Side-chain replacements in a minibinder against a DUF7167 protein

The target is a DUF7167 domain-containing protein from unclassified Markadamsvirinae.

Target sequence: MKKMFVIVSNGFAYADRAVDLDITEKEFKALPTKEQEERVRDAAAEYMDIWVETDGPTVLVYVSLGLVGCDQCTETDYTPAQWEKLYPEEREEHIIEKAWDCVDYFEVAAINEAALKNEHRGIH

Starting binder sequence: SLDEEIKEAIARLSAAGDMSEEELEEAIEEVKELIRRQAAEGGDFFFELLELYRYLTRQLIEARR

A model of the two together, with the target as the first chain:
């Protein structure tokens, strides 16, 4: 019996996440395609920490998956002065777009979470 | 066989030069499908494919900048 997981990466080694969807492959495949897509995206989003820095010449969007020192970023199209002139909904839309440019994700079926981890620690 | 497909993909995509954003997106989708099949069937290449996925993801993010 396989379960569904989402792998999400921001391109840094060891910063990726395998997120348990808490659903079997059979149950997942029975969902409408739109709901499948929403569950996968929501799972990836759950571990994305997103923020903006405006103290440089260009406004930057940052994305972390929770590992210190592994923050991915990208530039917005705006200087800080231009950014402050945008309507709030325009900022939010742009932040979301740029944040998703900093990650990739996909669903996979596996027996358990351990089959998906590439991390090795000699702990025991 | 899946093992032969995986070995060929790793060799080709690891040796590839600069890829466009579109080429990177296509390569990533190919690797995702191989990862799904490897996870379903079991085998020795899951972690190598995941390393390739991370590398291509980093390249894609950089291309989007």
């Amino acid at each position: 019996m396989k379960k569904m997981f989402v792998i999400v990466s921001n391109g840094f080694a060891y910063a990726d996440r395998a997120v348990d969807l808490d659903i079997t492959e059979k149950e997942f495949k029975a969902l409408p395609t739109k709901e499948q897509e929403e569950r996968v995206r929501d799972a990836a989003a759950e571990y994305m920490d997103i923020w903006v820095e405006t103290d440089g010449p260009t406004v930057l969007v940052y994305v972390s998956l929770g590992l210190v020192g592994c923050d991915q970023c990208t530039e917005t199209d705006y200087t800080p002065a231009q950014w402050e002139k945008l309507y709030p909904e325009e900022r939010e839309e742009h932040i979301i777009e740029k944040a998703w440019d900093c990650v990739d994700y996909f669903e996979v079926a596996a027996i358990n979470e351990a089959a998906l981890k590439n991390e090795h620690r000699g702990i025991h | 066989s899946l093992d032969e497909e995986i070995k060929e993909a790793i060799a080709r995509l690891s040796a590839a030069g600069d890829m466009s954003e579109e080429e990177l997106e296509e390569a990533i989708e190919e690797v995702k499908e191989l990862i799904r099949r490897q996870a379903a069937e079991g085998g020795d290449f899951f972690f190598e494919l995941l390393e390739l996925y991370r590398y291509l993801t980093r390249q894609l993010i950089e291309a989007r900048r």

All structures and effects on binding described here come from computational prediction, not from laboratory measurement.

1. With the starting binder as the reference, what do the replacements E30I, A40E, F47P and T57R do together? Prediction: The modelled interface deteriorates sharply. Binder E40 forms a backbone hydrogen bond to target K2 but lies near the like-charged target E25. Proline, a poor helix former, loses F47's contact with target N118, while R57 leaves target S9 for C102 and D104. The binder shifts, and its Y53 loses part of its hold on target D104. Repulsion, helix distortion and crowding are all plausible causes, but none is isolated.

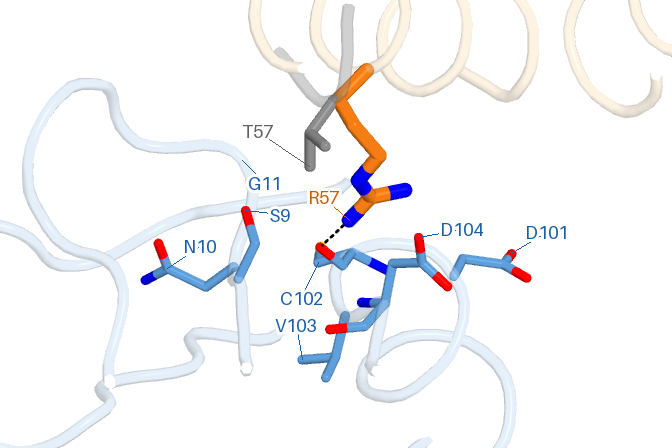
T57R near target S9, C102 and D104, with the old side chain in gray, the new one in orange and target residues in blue. Throughout, dashed lines are the polar contacts of just the one model drawn; the text goes by what most predictions agree on, which may be fewer bonds.

2. What follows from A39N in the binder's second helix? Prediction: This mutant is expected to bind more weakly. Alanine only grazes target V108 and A109, whereas asparagine brings hydrogen bonds to target K2 and A109. Although new contacts also appear with target A13 and R121, binder R36 loses its bond to the backbone of target E107, and binder R58 leaves target F12. The added contacts seem to be worth less than those displaced.

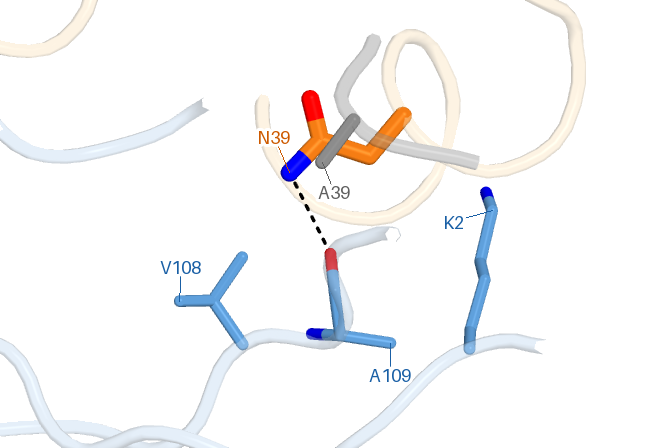
A39N beside target K2, V108 and A109.

3. How does a mutant with I6S, E25K, Y53E and T57V fare? Prediction: Modelled binding is much weaker, and the binder cannot be placed reliably. In the reference, binder I6 and E25 make no lasting target contact, and T57 rests on target S9. Binder Y53, in the third helix, lies against target D104 and F106 and hydrogen-bonds to D104 and Y105. Exchanging that ring for a negative charge beside an aspartate is a likely cause, though the other replacements may contribute.

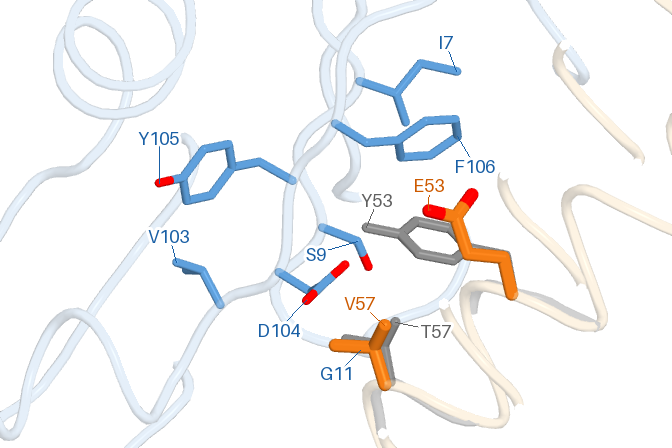
Y53E and T57V superimposed on the reference pose, near target S9, D104, Y105 and F106.

4. What happens when R65F changes the binder's last residue? Prediction: The replacement is predicted to weaken binding. Arginine hydrogen-bonds to target Q72 and the backbone of C73. Phenylalanine lies along target C73, T74 and E75, but its ring cannot supply those bonds, which suggests that polar recognition matters more here than nonpolar contact.

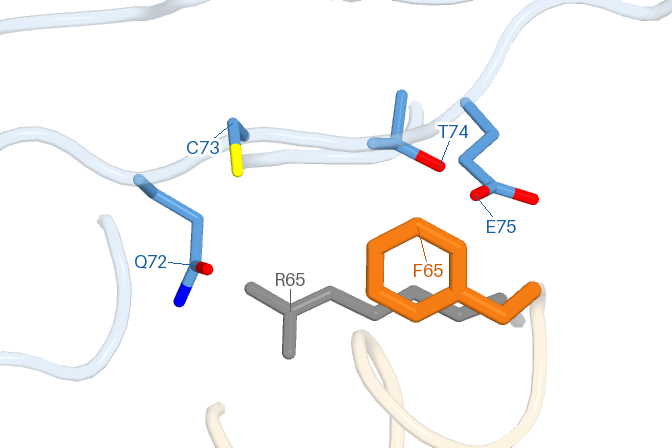
R65F alongside target Q72, C73, T74 and E75.

5. What is the effect of R36F in the binder's second helix? Prediction: The modelled interface deteriorates severely, leaving no dependable arrangement of the two chains. Binder R36 forms a salt bridge with target E107 and a hydrogen bond to its backbone. A phenyl ring can make neither, so this target strand appears to favor a long, polar partner.

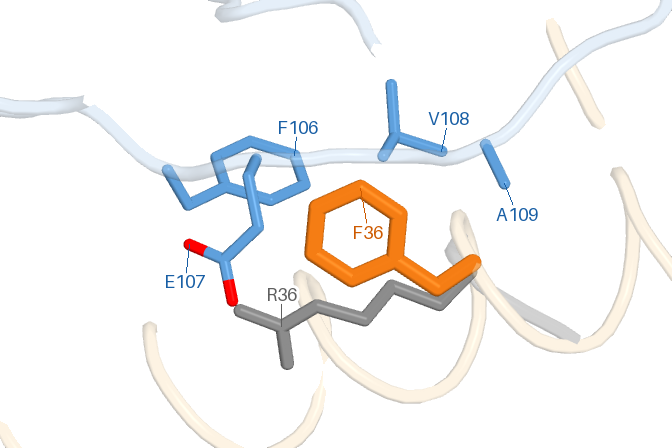
R36F overlaid on the reference pose, beside target F106, E107, V108 and A109.

6. How does R58L in the binder's third helix compare with the reference? Prediction: Computed binding is essentially unchanged, and the replacement is not kept. Arginine leans on target G11 and F12, while leucine touches only G11. With no salt bridge or hydrogen bond to lose, this position seems able to do without its charge.

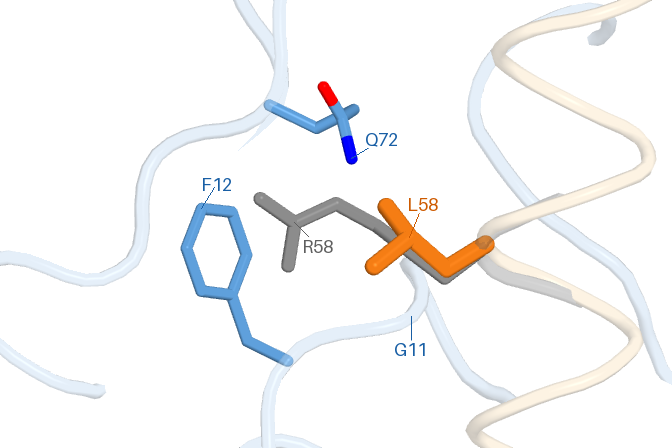
R58L near target G11, F12 and Q72.

7. What comes of combining K32Y, F46I, I61Y and R65L? Prediction: The combination is predicted to weaken binding greatly, and the new contacts are too uncertain to describe. In the reference, binder K32 pairs with target D104, bonds to the backbone of Y105 and lies against F106. Binder F46 meets target L116, and binder I61 sits among target N10, Q72 and C102. Tyrosine lacks K32's charge and leucine lacks R65's hydrogen-bonding groups, so lost polar contacts may be responsible, but no single replacement can be blamed.

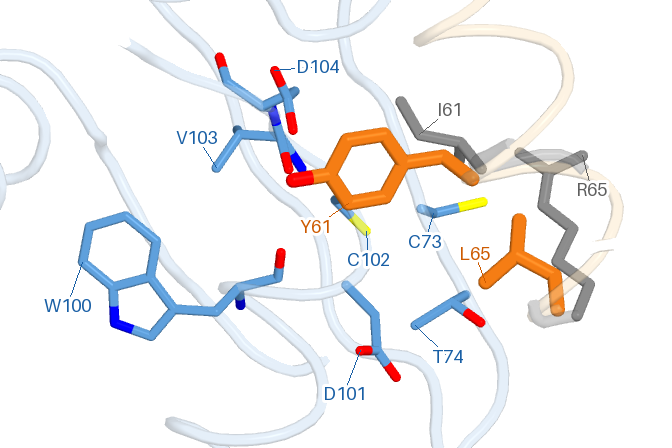
I61Y and R65L mapped onto the reference pose, near target C73, T74, D101 and C102.

8. What do R36K, A39P, A40V and L50V do as a set? Prediction: The modelled interface deteriorates greatly, with no trustworthy placement of the binder. Lysine keeps R36's charge but offers fewer ways to hydrogen-bond with target E107. Binder A39 and A40 only brush the target around A109, and proline and valine there may destabilize the second helix. Valine at binder position 50 may also fall short of target I7, which leucine reaches. These possibilities cannot be separated.

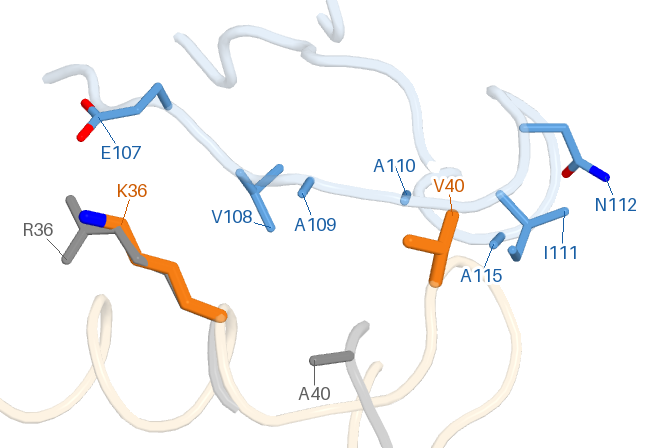
R36K and A40V superimposed on the reference pose, along target E107, V108, A109 and A110.

9. What does F47D do in the binder's third helix? Prediction: It is predicted to strengthen binding, and this mutant becomes the reference. Phenylalanine rests against target N118, whereas aspartate sits near target E119, a pairing of like charges that is normally unfavorable. Binder T57 gains contact with target D104, which may help, but the contacts at position 47 do not explain the gain.

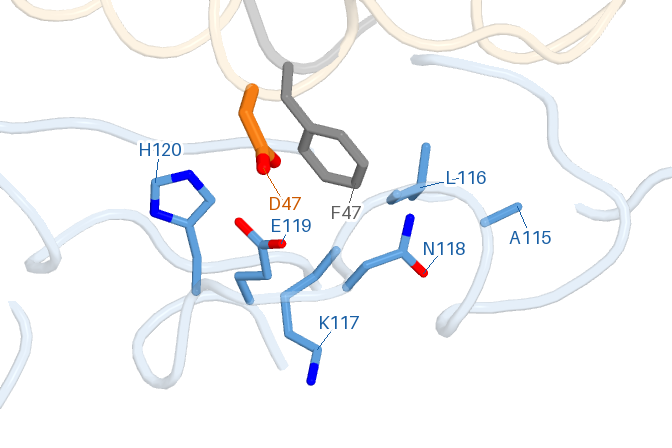
F47D near target L116, N118 and E119.

10. With D47 in place, what is the effect of Y53N? Prediction: Expected binding weakens drastically, and the binder's position becomes uncertain. Tyrosine fits against target S9, D104 and F106 while hydrogen-bonding to D104 and to the backbone of D104 and Y105. Asparagine can also form hydrogen bonds, but it is probably too short to reach the same partners, and it has no ring to fill the space.

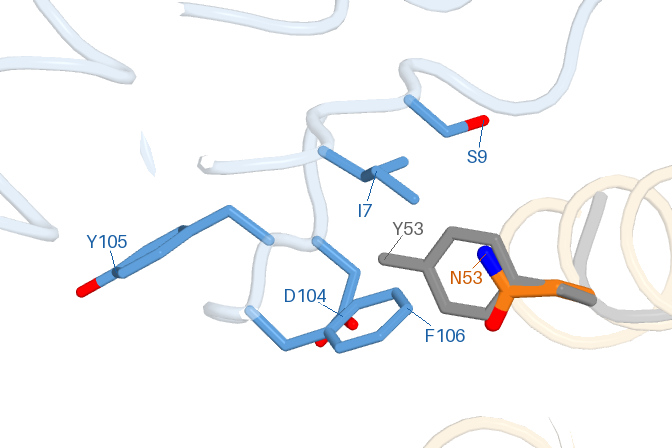
Y53N overlaid on the reference pose, among target I7, S9, D104, Y105 and F106.

11. How does the binder respond to D3E, D47F, Y53H and I61F? Prediction: The modelled interface deteriorates. Binder position 3 has no stable target contact either way, and the restored F47 meets target L116 and I123. Binder F61 keeps isoleucine's partners and adds target G11, D101 and V103. Binder H53 still engages target D104 and F106 but lacks tyrosine's bonds to the backbone, and binder K32 loses its bond to target Y105. Those losses, or the reversal of the favorable F47D, may outweigh the added contacts.

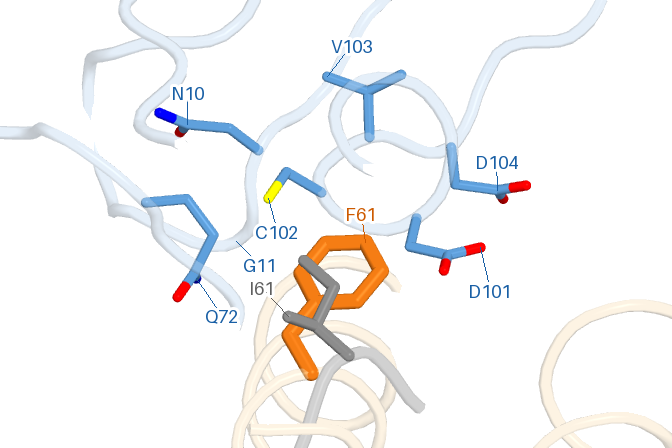
I61F among target N10, G11, Q72, D101, C102 and V103.

12. What results from R54V in the binder's third helix? Prediction: The modelled interface improves, and V54 joins D47 in the reference. Arginine contacts target F12 and A13 and forms a salt bridge with D16. Valine gives up that bridge and settles against target G11, F12 and D16, while binder A40 gains a backbone hydrogen bond to target K2. A compact nonpolar side chain may suit this target loop better than a flexible, charged one that must shed water to pair up.

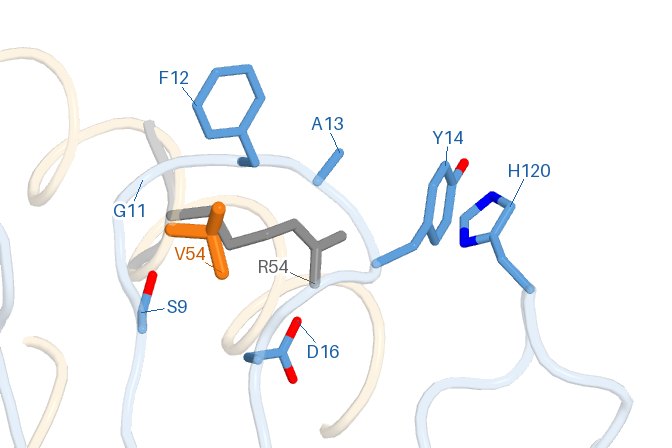
R54V beside target G11, F12, A13 and D16.

13. What does K32R do in the binder's second helix? Prediction: It is predicted to weaken binding severely, and no reliable complex emerges. Lysine combines a salt bridge to target D104, a hydrogen bond to the backbone of Y105 and contact with F106. Since arginine preserves the charge, the likely difficulty is shape: its longer side chain and broad, flat tip may not fit the same space.

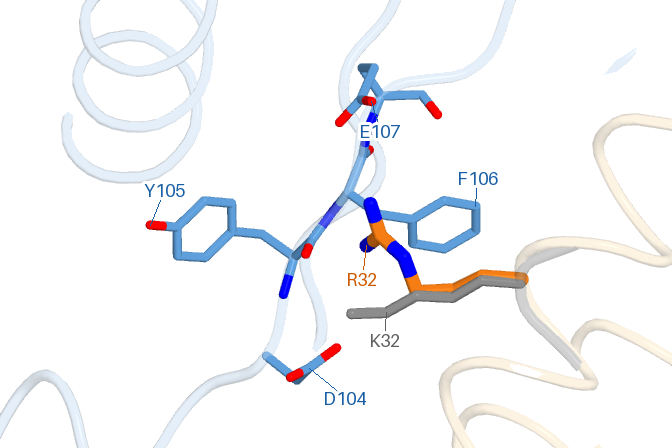
K32R mapped onto the reference pose, next to target D104, Y105, F106 and E107.

14. How does R65P at the binder's tail fare? Prediction: Binding is expected to weaken. Proline only skims target T74 and K98, and arginine's hydrogen bonds to target Q72 and C73 disappear. Renewed contact between binder R58 and target F12 does not compensate. As with R65F, the missing hydrogen bonds are the simplest explanation.

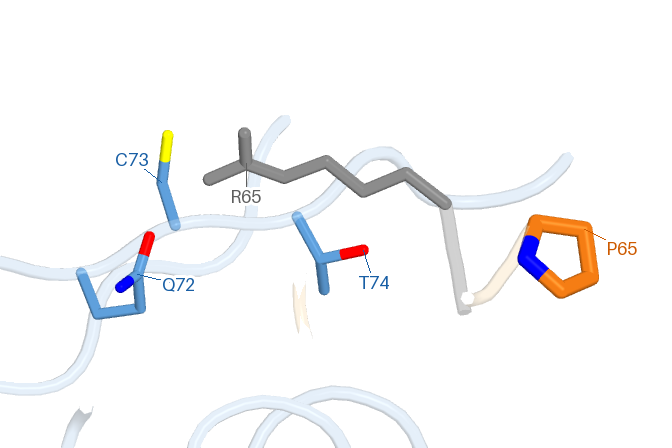
R65P near target Q72, C73 and T74.

15. What is the joint effect of Q38E, F45Y, D47L and I61F? Prediction: Together they are predicted to strengthen binding, and all four enter the reference. Binder positions 38 and 45 make no persistent target contact before or after. Binder D47, by now resting on target N118, gives way to a leucine against target E119. Binder F61 retains target N10, Q72 and C102 and extends over G11, D101, V103 and D104. Elsewhere, binder A39 gains a backbone hydrogen bond with target I111, while bonds from binder K32 to target Y105 and binder A40 to target K2 are lost. The ring's broader coverage may help, but I61F also occurs in the unfavorable mutant 11 and is never tested alone.

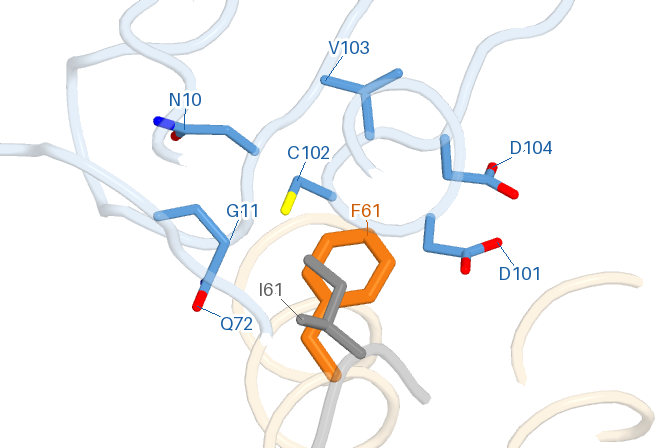
I61F with target N10, G11, Q72 and D101 through D104.

16. What does Y53E do on its own in this reference? Prediction: The modelled interface deteriorates sharply, and the binder has no well-defined placement. Tyrosine touches target I7, S9, D104 and F106 and hydrogen-bonds to D104. Glutamate removes the aromatic surface and would bring a negative charge close to that aspartate. Taken with Y53N, this suggests that the site needs a large ring with a polar tip.

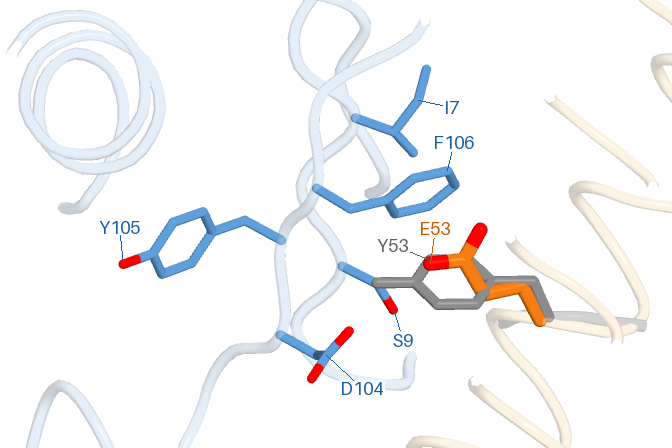
Y53E superimposed on the reference pose, among target I7, S9, D104 and F106.

17. What happens with K32Y, L47F, F61R and R65Q? Prediction: Much weaker binding is expected, and the mutant's contacts cannot be assigned with confidence. The binder loses the lysine that pairs with target D104, the leucine against target E119 and the ring that covers the patch around target C102. Glutamine at binder position 65 may also be too short to bond to target Q72 and C73. Any of these could contribute, although the sensitivity seen with K32R makes K32Y a suspect.

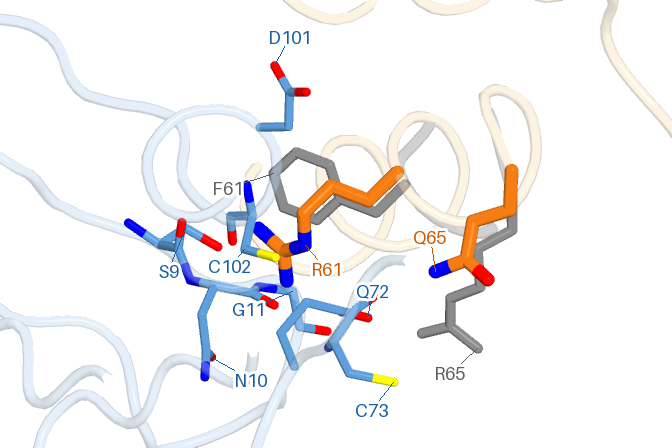
F61R and R65Q overlaid on the reference pose, near target N10, Q72, C73, D101 and C102.

The best design overall is mutant 15, which differs from the start by Q38E, F45Y, F47L, R54V and I61F. Its interface is modelled with confidence, and its predicted binding is much stronger than that of the starting binder.

Final binder sequence: SLDEEIKEAIARLSAAGDMSEEELEEAIEEVKELIRREAAEGGDYFLELLELYVYLTRQLFEARR

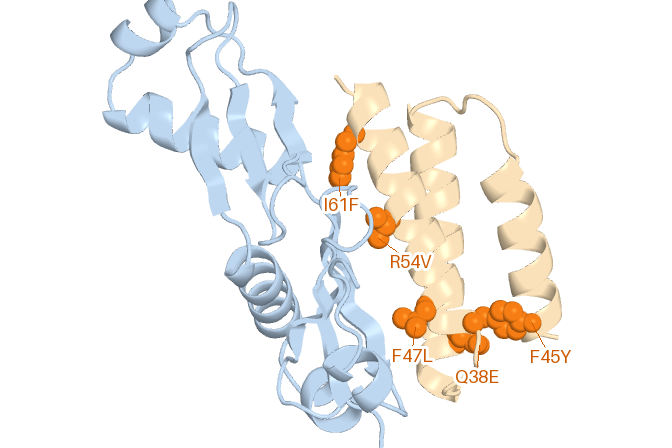
The whole final complex, with the target in pale blue, the binder in pale orange and side chains that differ from the start as orange spheres.

The predictions favor a binder whose second and third helices engage the target strand around D104, F106 and E107. Three binder positions are especially sensitive. Position 53 favors tyrosine, with its ring against target F106 and hydrogen bonds to D104. Position 32 favors lysine for the salt bridge with target D104, and even arginine is a poor substitute. Position 36 favors arginine, which bonds to the backbone of target E107. At the tail, binder R65 supplies hydrogen bonds to target Q72 and C73 that neither phenylalanine nor proline replaces.

Around these anchors, the models favor close packing: binder I35 on target F106, a small alanine at binder position 39 beside target A110, and valine at binder position 54 against the target loop around F12. Phenylalanine at binder position 61 covers the patch near target C102, though its benefit is seen only in combination. Binder position 47 accepts aspartate or, alongside other replacements, leucine, and position 58 tolerates either arginine or leucine.

The predictions argue against short polar or acidic side chains at binder position 53, phenylalanine at 36, asparagine at 39 and nonpolar residues at 65. Proline within the contacting helices also looks risky, although it appears only in combined mutants. Extra contacts offer no assurance of stronger predicted binding, particularly when they cost the anchors their hydrogen bonds.